# Fitting a nanobody to the loops of RsmD

How does a binder grip a site made largely of loops, where charged side chains, aromatic rings and exposed backbone lie side by side? The target here is the 16S rRNA (guanine(966)-N(2))-methyltransferase RsmD from Bacteroidota, and the binder is a nanobody. All structures and outcomes are computed predictions, untested by experiment.

Target sequence: MRIISGQYKGKKIPVPPHFRARPTTDFAREALFNILTNHFNFRGVKVLDLFSGTGSIGYEFASRGAVKIDMIEIDKGYTDFIKKTAERLGFEQINVYHHDVFKLIPRLKDKYDIIFADPPYDLGRIPEIPGLIFNNNLPEKYGWFILEHGKNYDFSGYTHFKELRKYGSVHFSVFVLTPRSPLSRERGGLRG

Starting nanobody: QVQLVESGGGLVQPGGSLRLSCAASGFILRDASMNWVRQPPGKGLEWVSGIYRFIIEPTYADSVEGRFTIIRDNDKKMVYLQMTSLKTEDTAVYYCAREDDDSPNRYEVRLLVEGQGTQVTVSS

Numbering runs sequentially along each chain, without an antibody scheme. Every swap is made in the binder, on the parent sequence, meaning the best design so far.

## Trial 1

Problem: Could Ile55His with Glu99Leu boost affinity?

Solution: No, predicted binding falls sharply. In the parent sequence, Ile55 rests against target His39, Phe40 and Tyr142, while Glu99 forms a salt bridge with target Lys141 and a hydrogen bond with Tyr142. Leucine can make neither bond, and histidine is more polar than isoleucine, so either may contribute. The variant cannot be placed reliably.

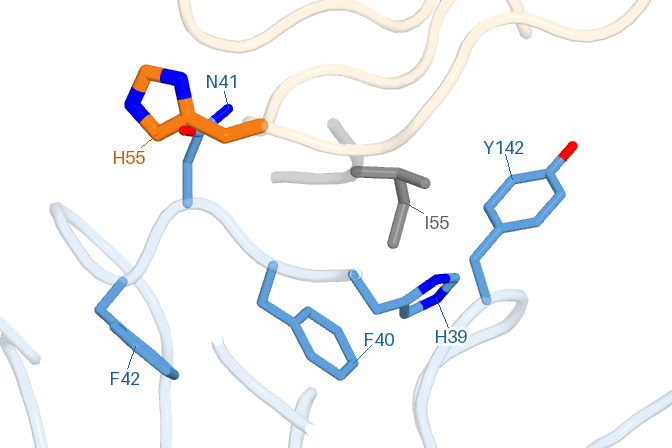
Ile55His overlaid on the parent pose near target His39, Phe40 and Tyr142, with the old side chain gray, the new orange and the target's residues blue. Each close-up shows one of several predicted models, with close polar atoms joined by dashes; only those that persist from model to model count as bonds in the text.

## Trial 2

Problem: Do Ile55Leu and Ile56Phe loosen the binder's hold?

Solution: Yes, the modelled hold weakens, and the pose becomes uncertain. Both isoleucines lie against target His39 and Phe40, and Ile56 shares a backbone hydrogen bond with His39. The replacements remain hydrophobic, suggesting that shape matters here too.

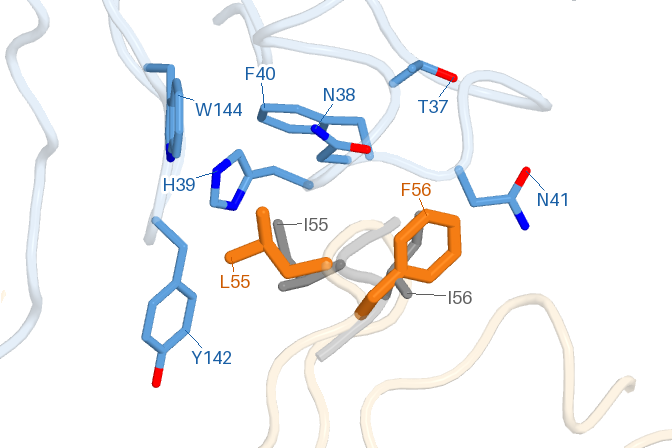
Ile55Leu and Ile56Phe near target His39, Phe40 and Tyr142.

## Trial 3

Problem: Does Phe54Gly with Asp100Ser weaken or strengthen the association?

Solution: It is predicted to weaken it. Phe54 covers target Gly44, Val45 and Asp113 and bonds backbone to backbone with Asn41, while binder Asp100 pairs with target Arg187. Losing the ring, loosening the backbone or removing the charge could each explain why no dependable pose emerges.

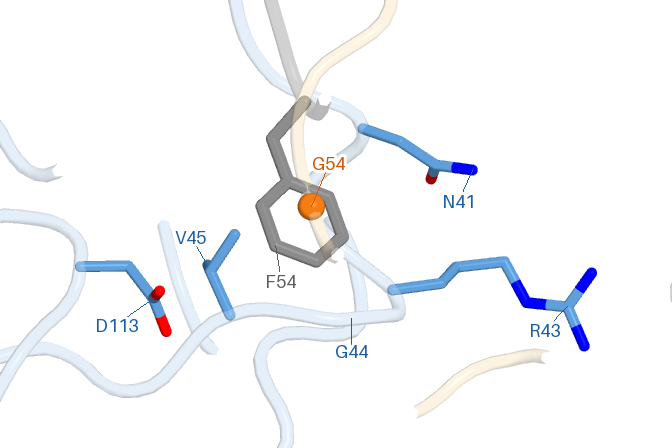
Phe54Gly near target Asn41, Gly44, Val45 and Asp113.

## Trial 4

Problem: Might a variant with Asn105Asp and Arg106Pro bind more poorly?

Solution: No, it is expected to bind better, and it becomes the parent sequence. Asn105 has no stable partner, whereas Asp105 forms a salt bridge with target Arg180, which binder Tyr107 now also touches. Pro106 gives up arginine's hydrogen bonds to target Phe134 and Asn137, but removes a positive charge near target Lys111. Better charge matching plausibly outweighs the lost bonds.

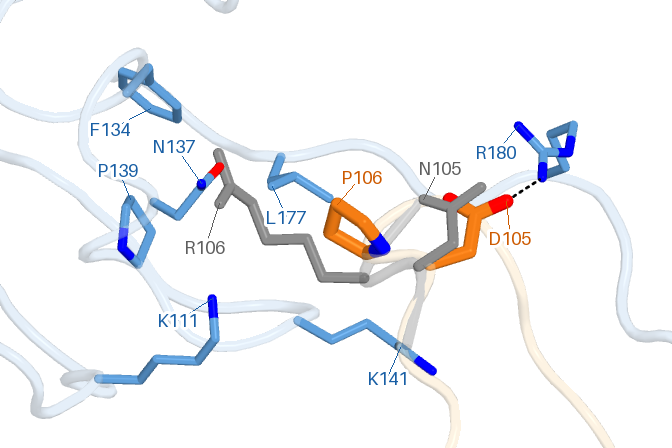
Asn105Asp and Arg106Pro near target Lys111, Asn137 and Arg180.

## Trial 5

Problem: Would a variant with Ile56Pro and Leu112Val bind better or worse than the parent sequence?

Solution: Far worse, by prediction, with no trustworthy pose. Proline restricts the backbone and lacks an amide hydrogen, so it may disrupt Ile56's backbone bond to target His39. Valine also shortens the side chain that meets target Arg185.

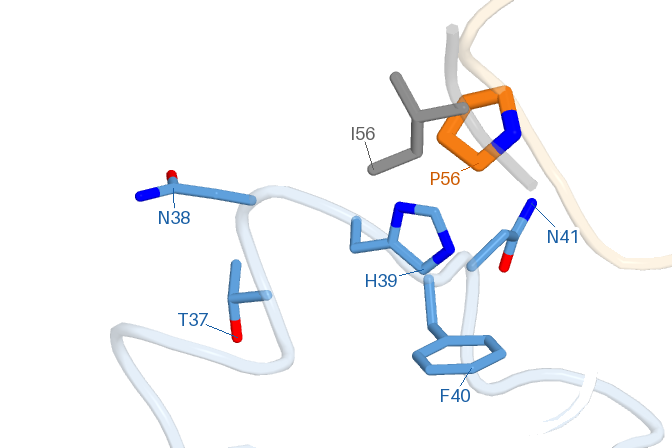
Ile56Pro overlaid on the parent pose near target His39 and Phe40.

## Trial 6

Problem: Will Arg98Phe and Asp100Glu let the binder engage more strongly?

Solution: No, computed binding is about the same, so the parent sequence stays. Neither residue at 98 has a lasting target contact. Glu100 trades a salt bridge with target Arg185 for one with Arg191, and gains a backbone hydrogen bond to target Lys141 as binder Glu108 loses one. These exchanges may roughly cancel.

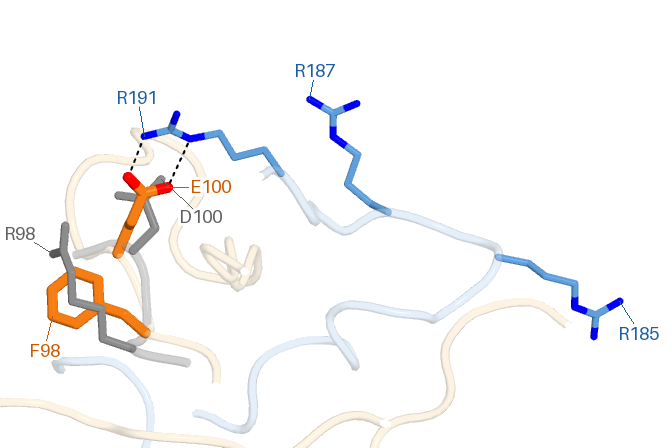
Arg98Phe and Asp100Glu with target Arg185, Arg187 and Arg191.

## Trial 7

Problem: Could Tyr52Asp with Asp100Asn boost binding?

Solution: No, predicted binding drops steeply, leaving the pose unresolved. Tyr52 leans on target Tyr142 and hydrogen-bonds to the backbone of Lys141, and aspartate is probably too short to do both. Neutral Asn100 cannot keep the salt bridge to target Arg185.

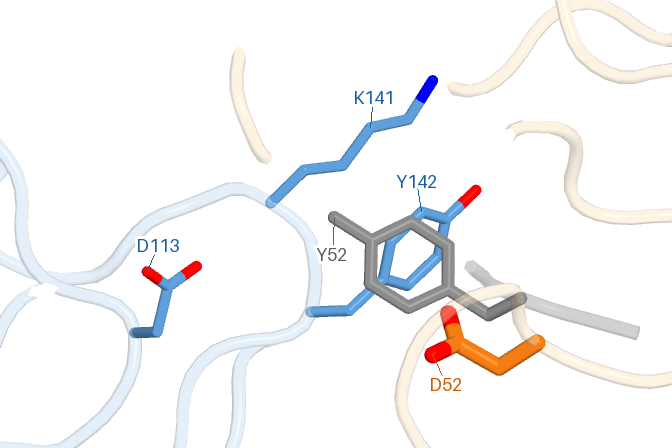
Tyr52Asp near target Asp113, Lys141 and Tyr142.

## Trial 8

Problem: Do Phe54Tyr and Ile55Phe reduce the binder's hold?

Solution: Yes, the predicted hold is reduced. Tyr54 keeps phenylalanine's contacts and adds a hydrogen bond to the backbone of target Gly44. Phe55 meets target Phe40 and Tyr142 instead of His39. The bulkier ring may fit less well, though the contacts alone do not explain the loss.

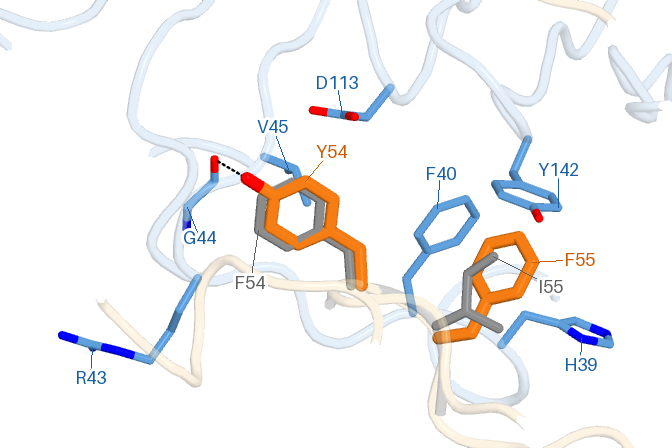
Phe54Tyr and Ile55Phe near target His39, Phe40, Gly44 and Tyr142.

## Trial 9

Problem: Does Glu99Tyr with Leu111Tyr weaken or strengthen the association?

Solution: It greatly weakens the modelled association, and no clear pose remains. Tyrosine cannot replace Glu99's charge pairing with target Lys141. Leu111 sits against target Pro182 and makes backbone hydrogen bonds with Leu183 and Arg185, an arrangement a larger ring might disturb.

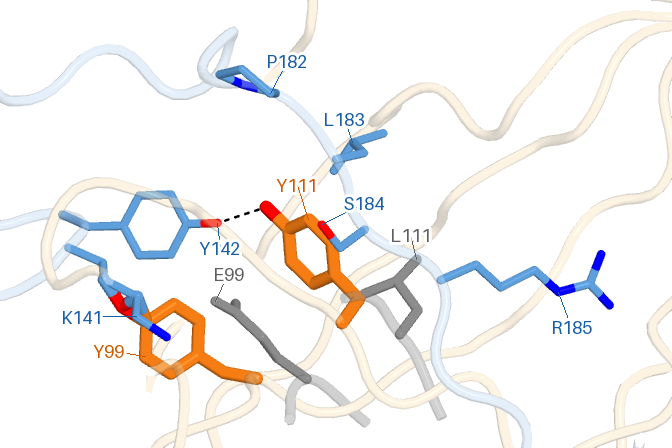
Glu99Tyr and Leu111Tyr near target Lys141, Tyr142 and Pro182.

## Trial 10

Problem: Might Val109Ser with Leu111Asn give poorer binding?

Solution: Yes, much poorer binding is expected. Both original residues touch target Pro182 and bond to the backbone of Leu183. Small polar replacements probably lose the hydrophobic packing that supports this pairing, although the variant's pose is too uncertain to tell.

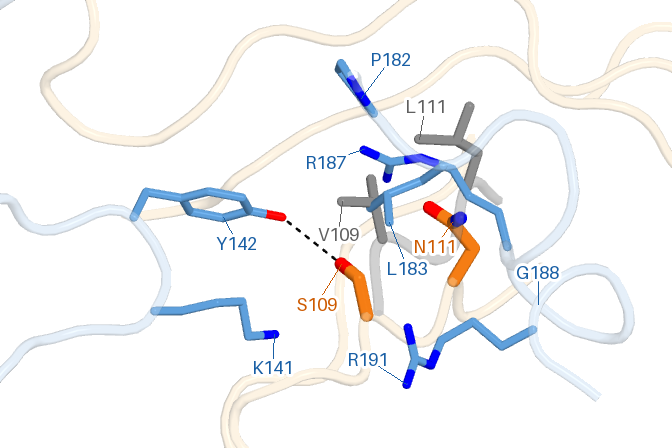
Val109Ser and Leu111Asn near target Pro182 and Leu183.

## Trial 11

Problem: Would a variant with Glu108Tyr and Val109Ile bind better or worse?

Solution: Worse than the parent sequence, by prediction, and the pose shifts. Tyr108 meets target Pro182 and loses Glu108's backbone bond to target Lys141. Ile109 keeps target Pro179 and reaches Tyr142, but leaves Pro182 and loses the backbone bond to Leu183. Added bulk may push the binder loop out of register.

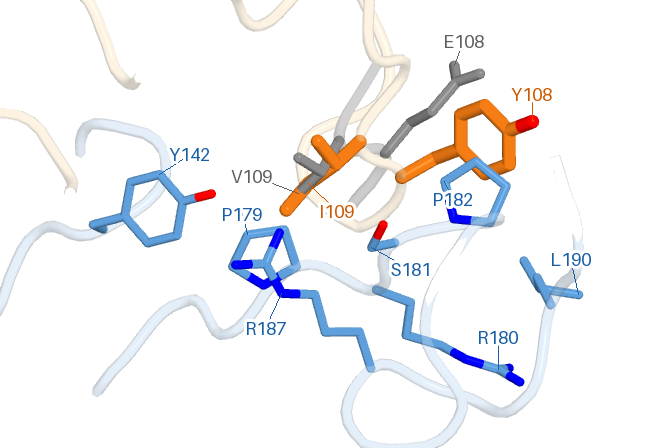
Glu108Tyr and Val109Ile near target Tyr142, Pro179 and Pro182.

## Trial 12

Problem: Will Phe54Tyr and Ser103Asn let the binder engage more strongly?

Solution: Yes, stronger binding is predicted, and both swaps carry forward. Tyr54 makes the same contacts as phenylalanine, and Asn103, like serine, only grazes target Lys141. Elsewhere, binder Glu108 gains a salt bridge with target Arg185, while packing against target Pro179 and Arg180 is lost. These contacts give no clear explanation.

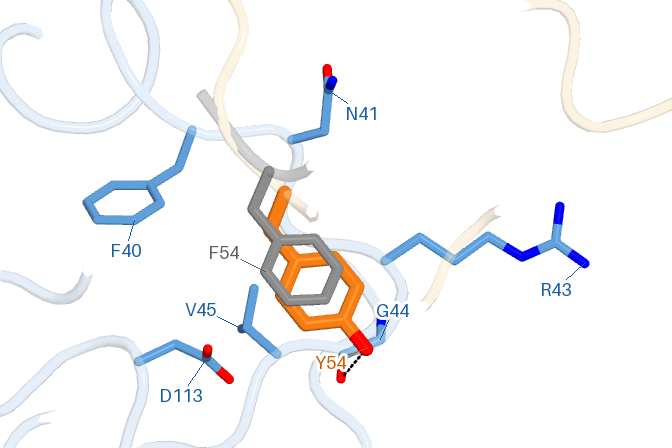
Phe54Tyr near target Asn41, Gly44, Val45 and Asp113.

## Trial 13

Problem: Could Glu108Gln with Leu111Trp boost affinity?

Solution: No, computed binding is far weaker, and the binder shifts. Gln108 loses the salt bridge to target Arg185 and the backbone bond to Lys141. Trp111 leaves target Pro182 for Arg185, Glu186 and Arg187, and binder Trp47 and Val109 also lose that proline. The new contacts apparently cannot compensate.

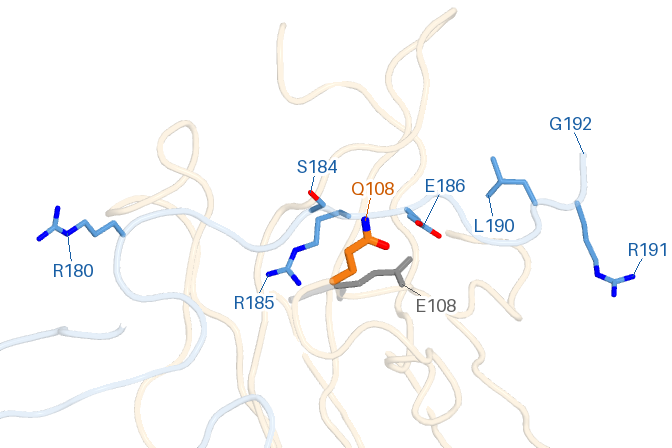
Glu108Gln near target Arg185 and Glu186.

## Trial 14

Problem: Do Ile56Gly and Glu99Tyr loosen the hold?

Solution: Yes, the predicted hold is far weaker, without a reliable pose. Glycine removes the side chain lying against target Asn38, His39 and Phe40, while tyrosine removes the charge facing target Lys141. Either loss could be responsible.

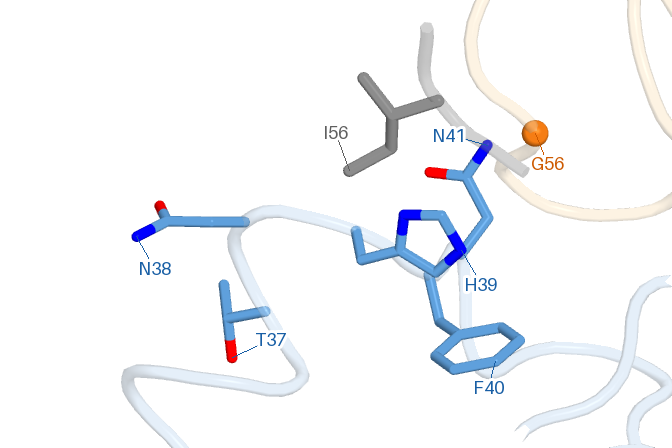
Ile56Gly overlaid on the parent pose near target Asn38, His39 and Phe40.

## Trial 15

Problem: Does Ser33Asn with Tyr54Asn weaken or strengthen the association?

Solution: It strengthens the predicted association, and both swaps are kept. Position 33 only brushes target Tyr142, before and after. Asn54 retains the backbone bond to target Asn41 and the contact with Val45, gives up Gly44, and now hydrogen-bonds to Asp113. An amide may suit that carboxylate better than a ring does, though neither swap is tested alone.

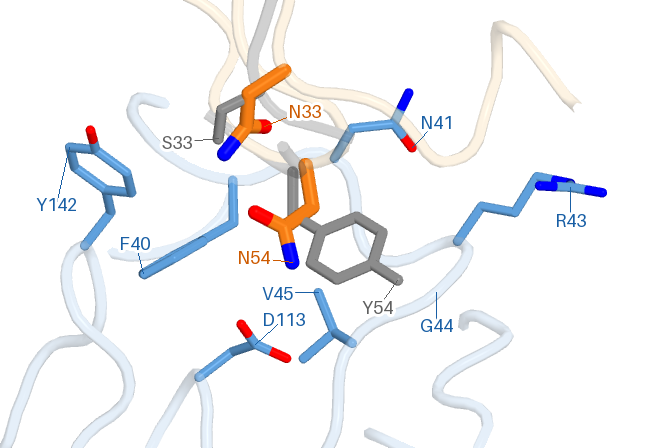
Ser33Asn and Tyr54Asn near target Asn41, Val45, Asp113 and Tyr142.

## What this target wants

The best design comes from trial 15 and is predicted to bind far better than the start. It carries Ser33Asn, Phe54Asn, Ser103Asn, Asn105Asp and Arg106Pro.

Final sequence: QVQLVESGGGLVQPGGSLRLSCAASGFILRDANMNWVRQPPGKGLEWVSGIYRNIIEPTYADSVEGRFTIIRDNDKKMVYLQMTSLKTEDTAVYYCAREDDDNPDPYEVRLLVEGQGTQVTVSS

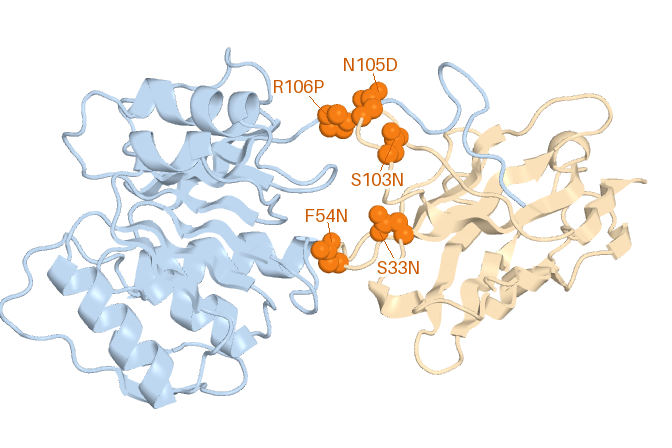
The final complex, with the target pale blue, the binder pale orange and side chains that differ from the start as orange spheres.

Because the swaps come in pairs, preferences at single positions are inferences. The predictions favor isoleucines at binder positions 55 and 56 against target His39 and Phe40, with binder Tyr52 against target Tyr142 and binder Glu99 paired with target Lys141. They also favor modest aliphatic side chains, Val109 and Leu111, around target Pro182.

Binder position 54 needs no ring: asparagine keeps the backbone bond and offers target Asp113 a polar partner. The basic target surface appears to suit acids at binder positions 100, 105 and 108, with a neutral residue at 106.

The predictions argue against removing Glu99's charge, putting glycine or proline at 56, and placing bulkier or polar side chains at 55, 109 and 111.